How do you grip a surface that mixes greasy side chains, charges of both signs and exposed loop backbone? That is the problem posed by this site on an FCP1 homology domain-containing protein, and our binder is an antibody Fv. All structures and binding effects here come from computation, with nothing measured by experiment.

Target: MAKTKIMVFTEGTLIMHPGAKGHSGGLPVFRLFNYSLSVRDYKNYIPIGNCVEKLKKWVKQGAEIVYLTSRRKPKEIKMIQGILDKYEFPKGKLLHREGDENYNDVAERVIPDILIEDDCESIGGEKEMTITFVKPEIKRKIKSICVKEFGGIDHLPDDFHKL

Starting Fv: VH: QVQLVQSGAEVKKPGASVKVSCKASGYTFTDYLIHWVRQAPGQGLEWVGWIFPKDGITFYAQKFRGRVTMTRDTSISTAYMELSRLRSDDTAVYYCARALSEDSPFTGAFDPWGRGTLVTVSS VL: QAVLTQPPSVSGAPGQRVTISCTGSSSGGVIFHLFHWYQQLPGTAPKLLIYENKKRPSGVPDRFSGSKSGTSASLAITGLQAEDEADYYCQSFDVSSLTPVFGGGTQLTVL

Predicted structure:
């Protein structure tokens, strides 16, 4: 039987810049921001919560993970792959938009069984989510899961059959 | 080869200040964080803070804020740690250590380490 | 503040295998992702032994190995030798405070 394919976004869903998490009392978040940090400071990206272990549990149960990055440029995609490798994310293809593609075009050519993305609160919320633009006939094939931007996936079931 | 050479041992009285130096060689000094770690006699390793030599930005462990100042002189590839209002429990070996790589400045290991500077605070 | 807990001491005979654990506190969630290990011989500076959970720097023998499971890491030393008698420290990064954290250290005695 074919493996259940879980497509999951990287930035905002699985990885983040540490400065994005700020707001806890006592954290020196403004000093990291004063470090001249930008969304392109990939070397400082970290996993959100314990997502690596969550994904490993799903793979052990037979899931296939594919990743989707917001980056398009080869150098940036290589940096995102480097973060996944550094933190020992489960092996999986790192997808990106090609040519004139939007995110829904990637989802439609892959047709994952499960799509996990964040709510894009910092850039427009539900209106920017991938599932919103997927063709209806393909959307019916995809279980869509939305998480809070920078909130991670720790709250999702360890048993991927219960997603 | 990458080296960190520290200044010699210091003996101080309570209430004084000490400034330890750490001269880097064998790499581009401005590209890597320099961490400071101390070890009291018979005790474990305790992180004090870091400095980024390129722009001089620092970040200190909370217990040292207000007493520690980290600086650098990029013209001689040297980092400094100054600890003020010394107490007897500040007696320790003070190490400088470089972040292993510029690609993991915060989450990475420390390599190499200086040989340490013993600071003794006694009345 | 997050804490990395190590046993205070371990011992083994020459040729044996020993392991040293490093357990992160789970208060407020899991916040340790990468573990590093240092060997400190008496009177010397710490020396990097293992980085990023399991990687060895050049010059470190393959009888030293590291692993991670969840919030815990382990250093294994096989073929124990007299010169392995030292203190061993784990280190990680505490995401909540944005600071490096060292374990309390483990004194290895070779019998």

HC and LC mark the antibody's heavy and light chains, numbered sequentially along each; residues without a prefix belong to the target. At the start, the light chain supplies most contacts, including LC H33 against P47 and Y87, LC L34 against K86 and Y87, and a salt bridge from LC K68 to E53. Each design is built on, and compared with, the best so far: the incumbent.

LC I31, in CDR-L1, has no steady contact with the target. Does LC I31V make a weaker binder?

Result: Not weaker, just equivalent in the prediction, so the start remains the incumbent. The valine rests against N50, but that contact brings no evident benefit here.

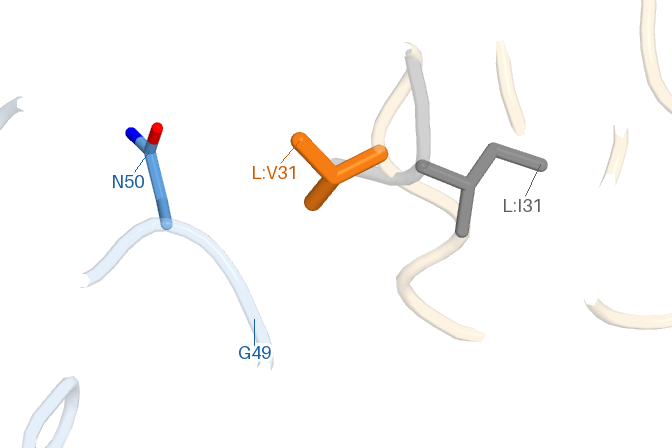
LC I31V beside G49 and N50, with the old side chain in gray, the new one in orange and target residues in blue. Throughout, dashed lines are the polar contacts of just the one model drawn; some don't hold up in repeat predictions, and the text doesn't count them.

HC F52, in CDR-H2, only grazes Y35. Would HC F52N bind less well than the incumbent?

Result: No, it is predicted to bind better, and it becomes the incumbent. The asparagine makes no steady contact, but the HC E102 backbone now hydrogen-bonds to K43, and LC E52 settles against K86. Removing a bulky, underused ring may let other loops seat better.

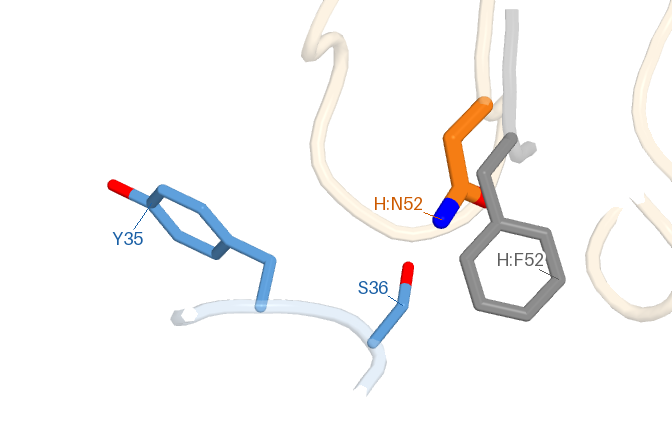
HC F52N with the target's Y35 and S36.

Neither HC S101, in CDR-H3, nor LC I31 has a steady target partner. What happens to binding with HC S101E + LC I31V?

Result: It likely goes up, and both mutations are kept. LC V31 again meets N50, while HC E101 finds no steady partner. The HC D103 backbone bonds to N44 and HC F106 reaches P18, although HC S104 loses its hydrogen bond to K86. The valine's earlier neutrality hints that the glutamate matters, but that test used a different background.

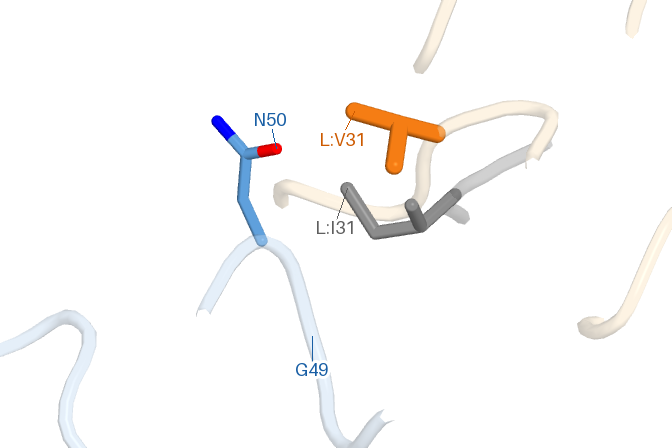
LC I31V shown with G49 and N50.

In CDR-H3, HC S104 brushes N44 and HC T107 skims I46, K86 and Y87; in CDR-L3, LC L98 lightly touches P18 and L27. Is HC S104N + HC T107Y + LC L98Y likely to gain or lose affinity?

Result: Likely to lose it, so the incumbent stays. HC N104 still only brushes N44, but HC Y107 contacts N44, I46 and K86, and LC Y98 contacts P18, L27 and F30. The tyrosines also hydrogen-bond to the K43 and P18 backbones, respectively. These richer contacts do not explain the loss.

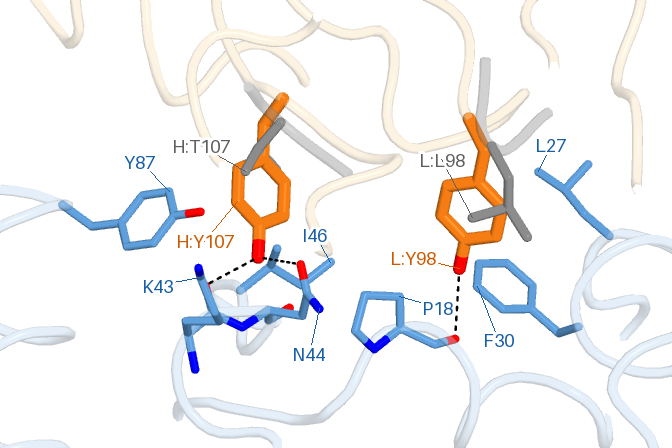
HC T107Y and LC L98Y among P18, L27, F30, K43, N44, I46 and Y87.

Within CDR-H3, HC D103 bonds through its backbone to N44, HC T107 still skims I46, K86 and Y87, and HC G108 has no steady contact. Does HC D103Q + HC T107D + HC G108A improve binding?

Result: Yes, predicted binding improves, and this is the new incumbent. HC Q103 makes backbone hydrogen bonds to both K43 and N44, and HC D107 lies against Y87 and hydrogen-bonds to it. HC A108 stays out of steady contact. A carboxylate suits a tyrosine hydroxyl, which may contribute, though the credit belongs to the set.

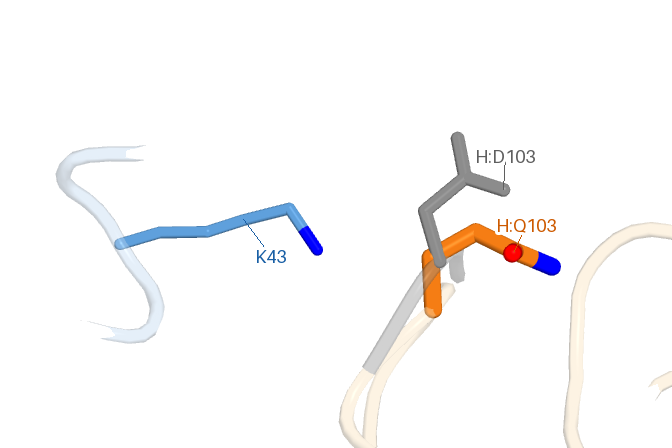
HC D103Q next to K43.

HC Q103 now holds K43 and N44, while LC V95, in CDR-L3, rests on I46. Is HC Q103D + LC V95F worth pursuing?

Result: No, it is predicted to bind worse. The phenylalanine still meets I46, but the aspartate keeps only the N44 bond. HC F106 slips off H17, and HC D107 no longer packs against Y87. A less well seated CDR-H3 is plausible, though the larger ring could also be responsible.

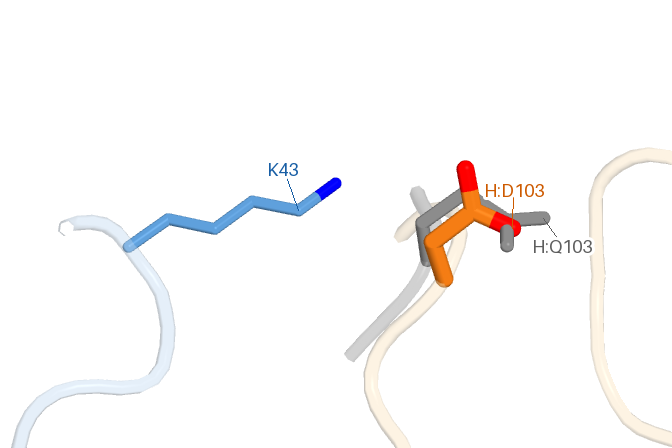
HC Q103D with the target's K43.

HC S104 makes only glancing contact with K43 and N44. Does HC S104L weaken the binder?

Result: Yes, the prediction is a weaker binder. The leucine hardly engages N44, HC Q103 loses its backbone bonds, and HC F106 leaves H17. New contacts, including a salt bridge from HC E101 to K43, do not compensate. The bulkier side chain probably disturbs the loop while burying little of itself.

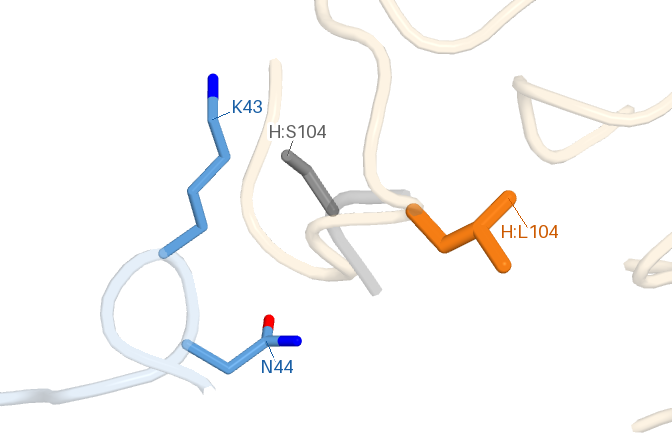
HC S104L alongside K43 and N44.

LC H33, in CDR-L1, sits against P47 and Y87 and hydrogen-bonds to the P47 backbone. Would LC H33I bind less well?

Result: Yes, less well, as modelled. Isoleucine keeps both packing partners, but its side chain cannot hydrogen-bond. Contacts elsewhere with H17, I46 and N50 also disappear. Histidine likely suits this spot because it combines a flat packing face with polar nitrogens.

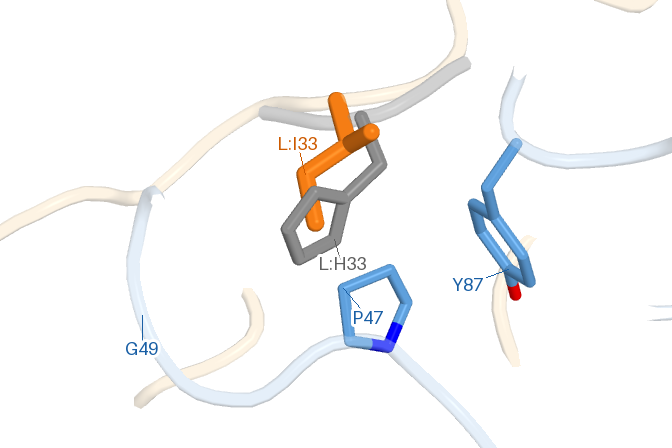
LC H33I with P47, G49 and Y87.

HC F106, in CDR-H3, nestles against H17, P18 and N44. LC N53, in CDR-L2, hydrogen-bonds to E88, and LC L98 now leans on L27 and F30. What happens with HC F106V + LC N53D + LC L98V?

Result: Binding likely drops sharply. HC V106 touches P18 and F30 but misses H17 and N44, while LC V98 contacts L27, V29 and F30. LC D53 loses E88, which pairs with LC K54 instead, and the LC K68 salt bridge to E53 breaks. The missing ring and repulsion between carboxylates are both plausible causes.

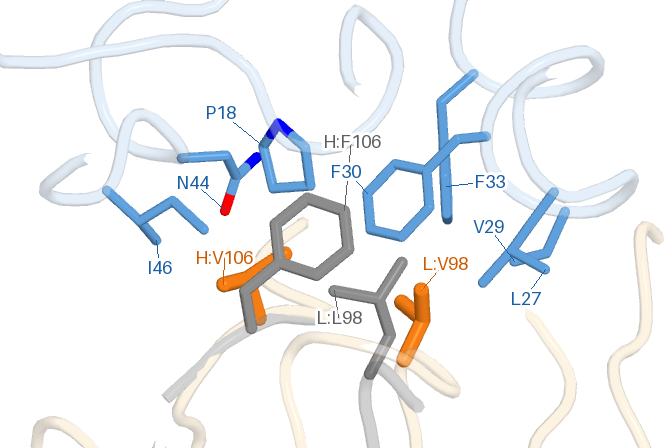
HC F106V and LC L98V amid P18, L27, V29, F30, F33, N44 and I46.

HC Q103 bonds to K43 and N44 through its backbone. Is HC Q103S likely to gain or lose affinity?

Result: Likely to lose it. Serine keeps only the N44 bond and HC F106 loses H17, although HC S104 gains a bond to N44 and HC P105 reaches F33. Aspartate showed the same K43 and H17 losses, and this lone mutation suggests that the glutamine side chain helps position the loop.

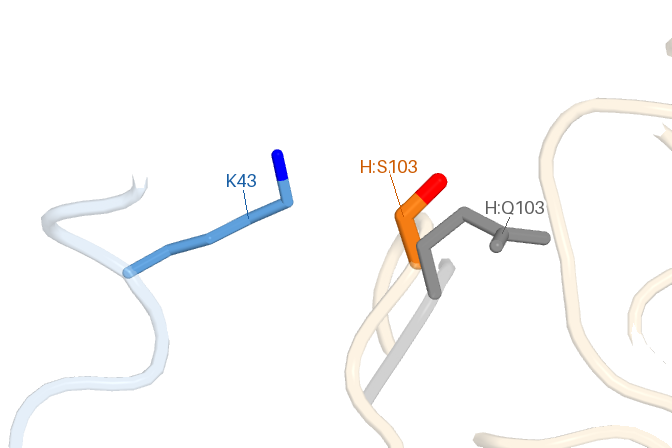
HC Q103S beside K43.

HC F106 contacts H17, P18 and N44, HC D107 bonds to Y87, and LC L34, in CDR-L1, lies against K86 and Y87. Does HC F106W + HC D107I + LC L34N improve binding?

Result: No, predicted binding is on a par, and the incumbent stays. The binder shifts on the target: tryptophan adds G19 and F30, isoleucine meets N44 and I46, and asparagine hydrogen-bonds to Y87. LC E52 forms a salt bridge with K86, while HC Q103 loses its backbone bonds. Gains and losses seem to cancel.

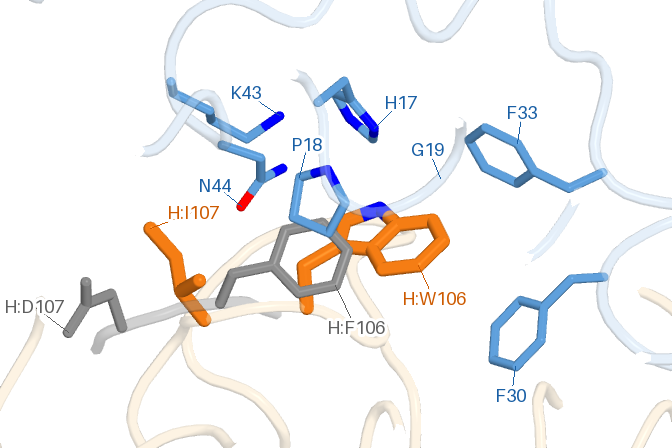
HC F106W and HC D107I with H17, P18, G19, F30, F33, K43 and N44.

In CDR-L3, LC S97 grazes L27 and LC L98 covers L27 and F30. Is LC S97P + LC L98V worth pursuing?

Result: No, it is expected to bind worse. Neither new residue holds a steady contact, and HC Q103 loses its bond to K43. Valine reached this patch in an earlier design, so proline may be redirecting the loop, though neither mutation is tested alone.

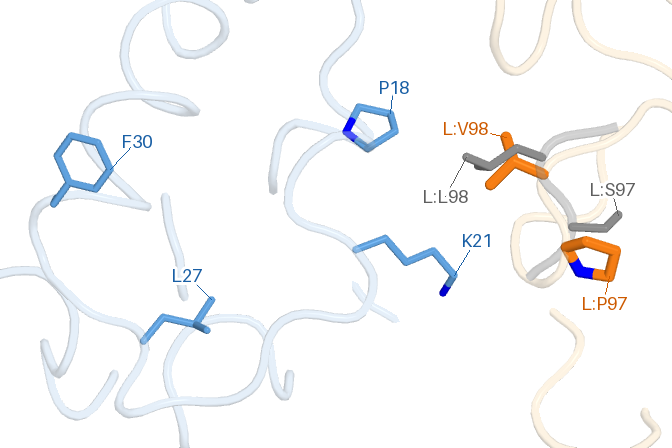
LC S97P and LC L98V with P18, K21, L27 and F30.

In CDR-H3, HC P105 just touches N44, and HC D107 has its hydrogen bond to Y87. Does HC P105L + HC D107L make a weaker binder?

Result: Yes, a far weaker one, by prediction. HC L105 contacts F33 and bonds through its backbone to N44, while HC L107 meets I46 instead of Y87. The HC Q103 bond to K43 and the HC F106 contact with H17 go too. Losing proline may loosen the loop, and unlike in the isoleucine design, no replacement bond to Y87 appears.

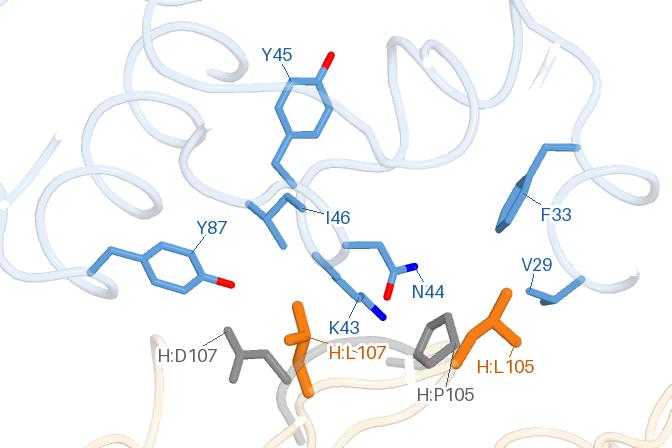
HC P105L and HC D107L among V29, F33, K43, N44, Y45, I46 and Y87.

HC F59, in CDR-H2, rests on L27. Would HC F59N bind less well?

Result: No, it is predicted to bind about as well, and the incumbent keeps its phenylalanine. Asparagine only brushes L27 and F30, which suggests that the ring's contact contributes little.

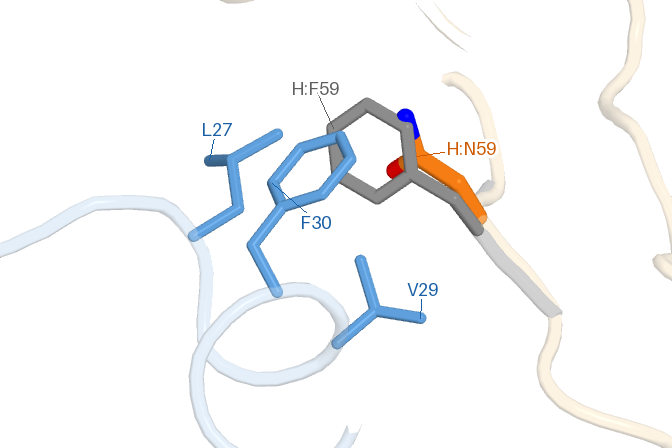
HC F59N near L27, V29 and F30.

HC I57, in CDR-H2, has no steady partner, whereas HC F106 has H17, P18 and N44. What happens with HC I57F + HC F106W?

Result: Binding likely goes down. HC F57 reaches R31, and HC W106 keeps P18 and N44 but trades H17 for L32. Tryptophan retained H17 in the design that tied, so its fit may depend on its neighbors; the cost could also lie with HC F57.

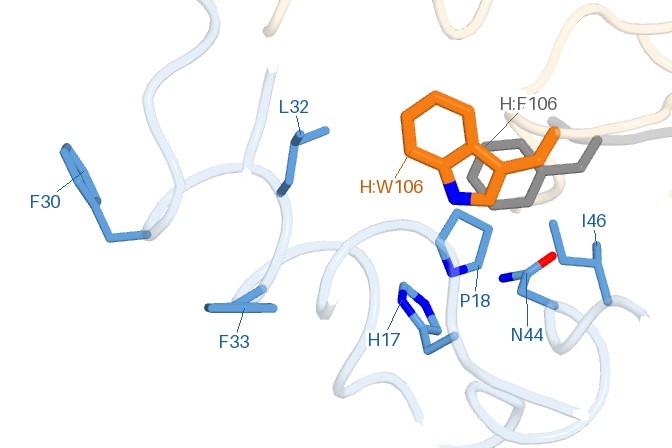
HC F106W with H17, P18, F30, L32, F33, N44 and I46.

LC V31 touches G49 and N50, LC N53 bonds to E88, and LC L98 sits on L27 and F30. Is LC V31Y + LC N53R + LC L98W likely to gain or lose affinity?

Result: Likely to lose it. Tyrosine adds a hydrogen bond to D154 and arginine forms a salt bridge with E88, but tryptophan leaves L27 and F30 for P18. HC Q103 loses K43 and HC F106 loses H17. The combined bulk may unseat more than it secures.

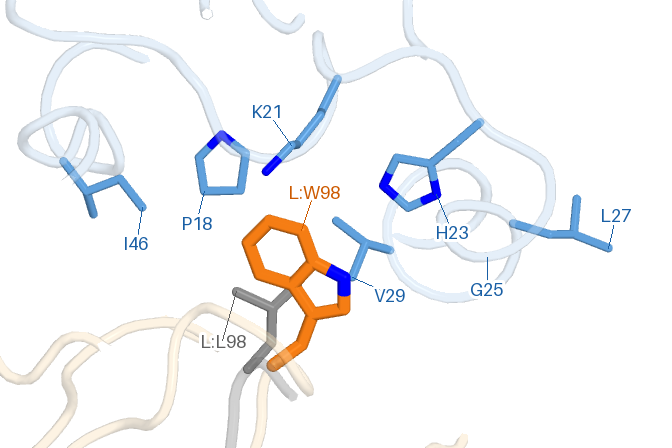
LC L98W with P18, K21, H23, G25, L27, V29 and I46.

The best design overall is HC F52N + HC S101E + HC D103Q + HC T107D + HC G108A + LC I31V. It is predicted to bind far better than the start, with moderate confidence in the modelled interface.

Final Fv: VH: QVQLVQSGAEVKKPGASVKVSCKASGYTFTDYLIHWVRQAPGQGLEWVGWINPKDGITFYAQKFRGRVTMTRDTSISTAYMELSRLRSDDTAVYYCARALEEQSPFDAAFDPWGRGTLVTVSS VL: QAVLTQPPSVSGAPGQRVTISCTGSSSGGVVFHLFHWYQQLPGTAPKLLIYENKKRPSGVPDRFSGSKSGTSASLAITGLQAEDEADYYCQSFDVSSLTPVFGGGTQLTVL

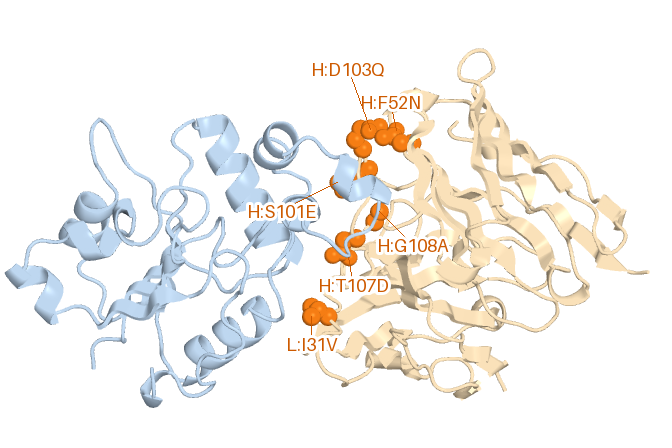
The whole final complex, with the target in pale blue, the binder in pale orange and side chains that differ from the start as orange spheres.

What does this target want? The predictions favor a CDR-H3 that lays its backbone along K43 and N44, with glutamine at HC 103 and a small serine at HC 104, each supported by a single-mutation comparison. Combined designs also point to proline at HC 105, phenylalanine at HC 106 against H17 and P18, and a hydrogen-bond partner for Y87, here HC D107. In CDR-H2, asparagine is preferred to phenylalanine at HC 52, while HC 59 tolerates either.

On the light chain, the predictions favor histidine at LC 33, which both packs and bonds at P47. More tentatively, they favor leucine at LC 98 for L27 and F30, and a neutral amide at LC 53 facing E88. Aliphatic LC V31, LC L34 and LC V95, along with LC E52 at K86 and LC K68 at E53, round out the interface. They argue against placing an acid opposite E88, leaving Y87 without a polar partner, and adding bulk that wins new contacts at the expense of existing ones.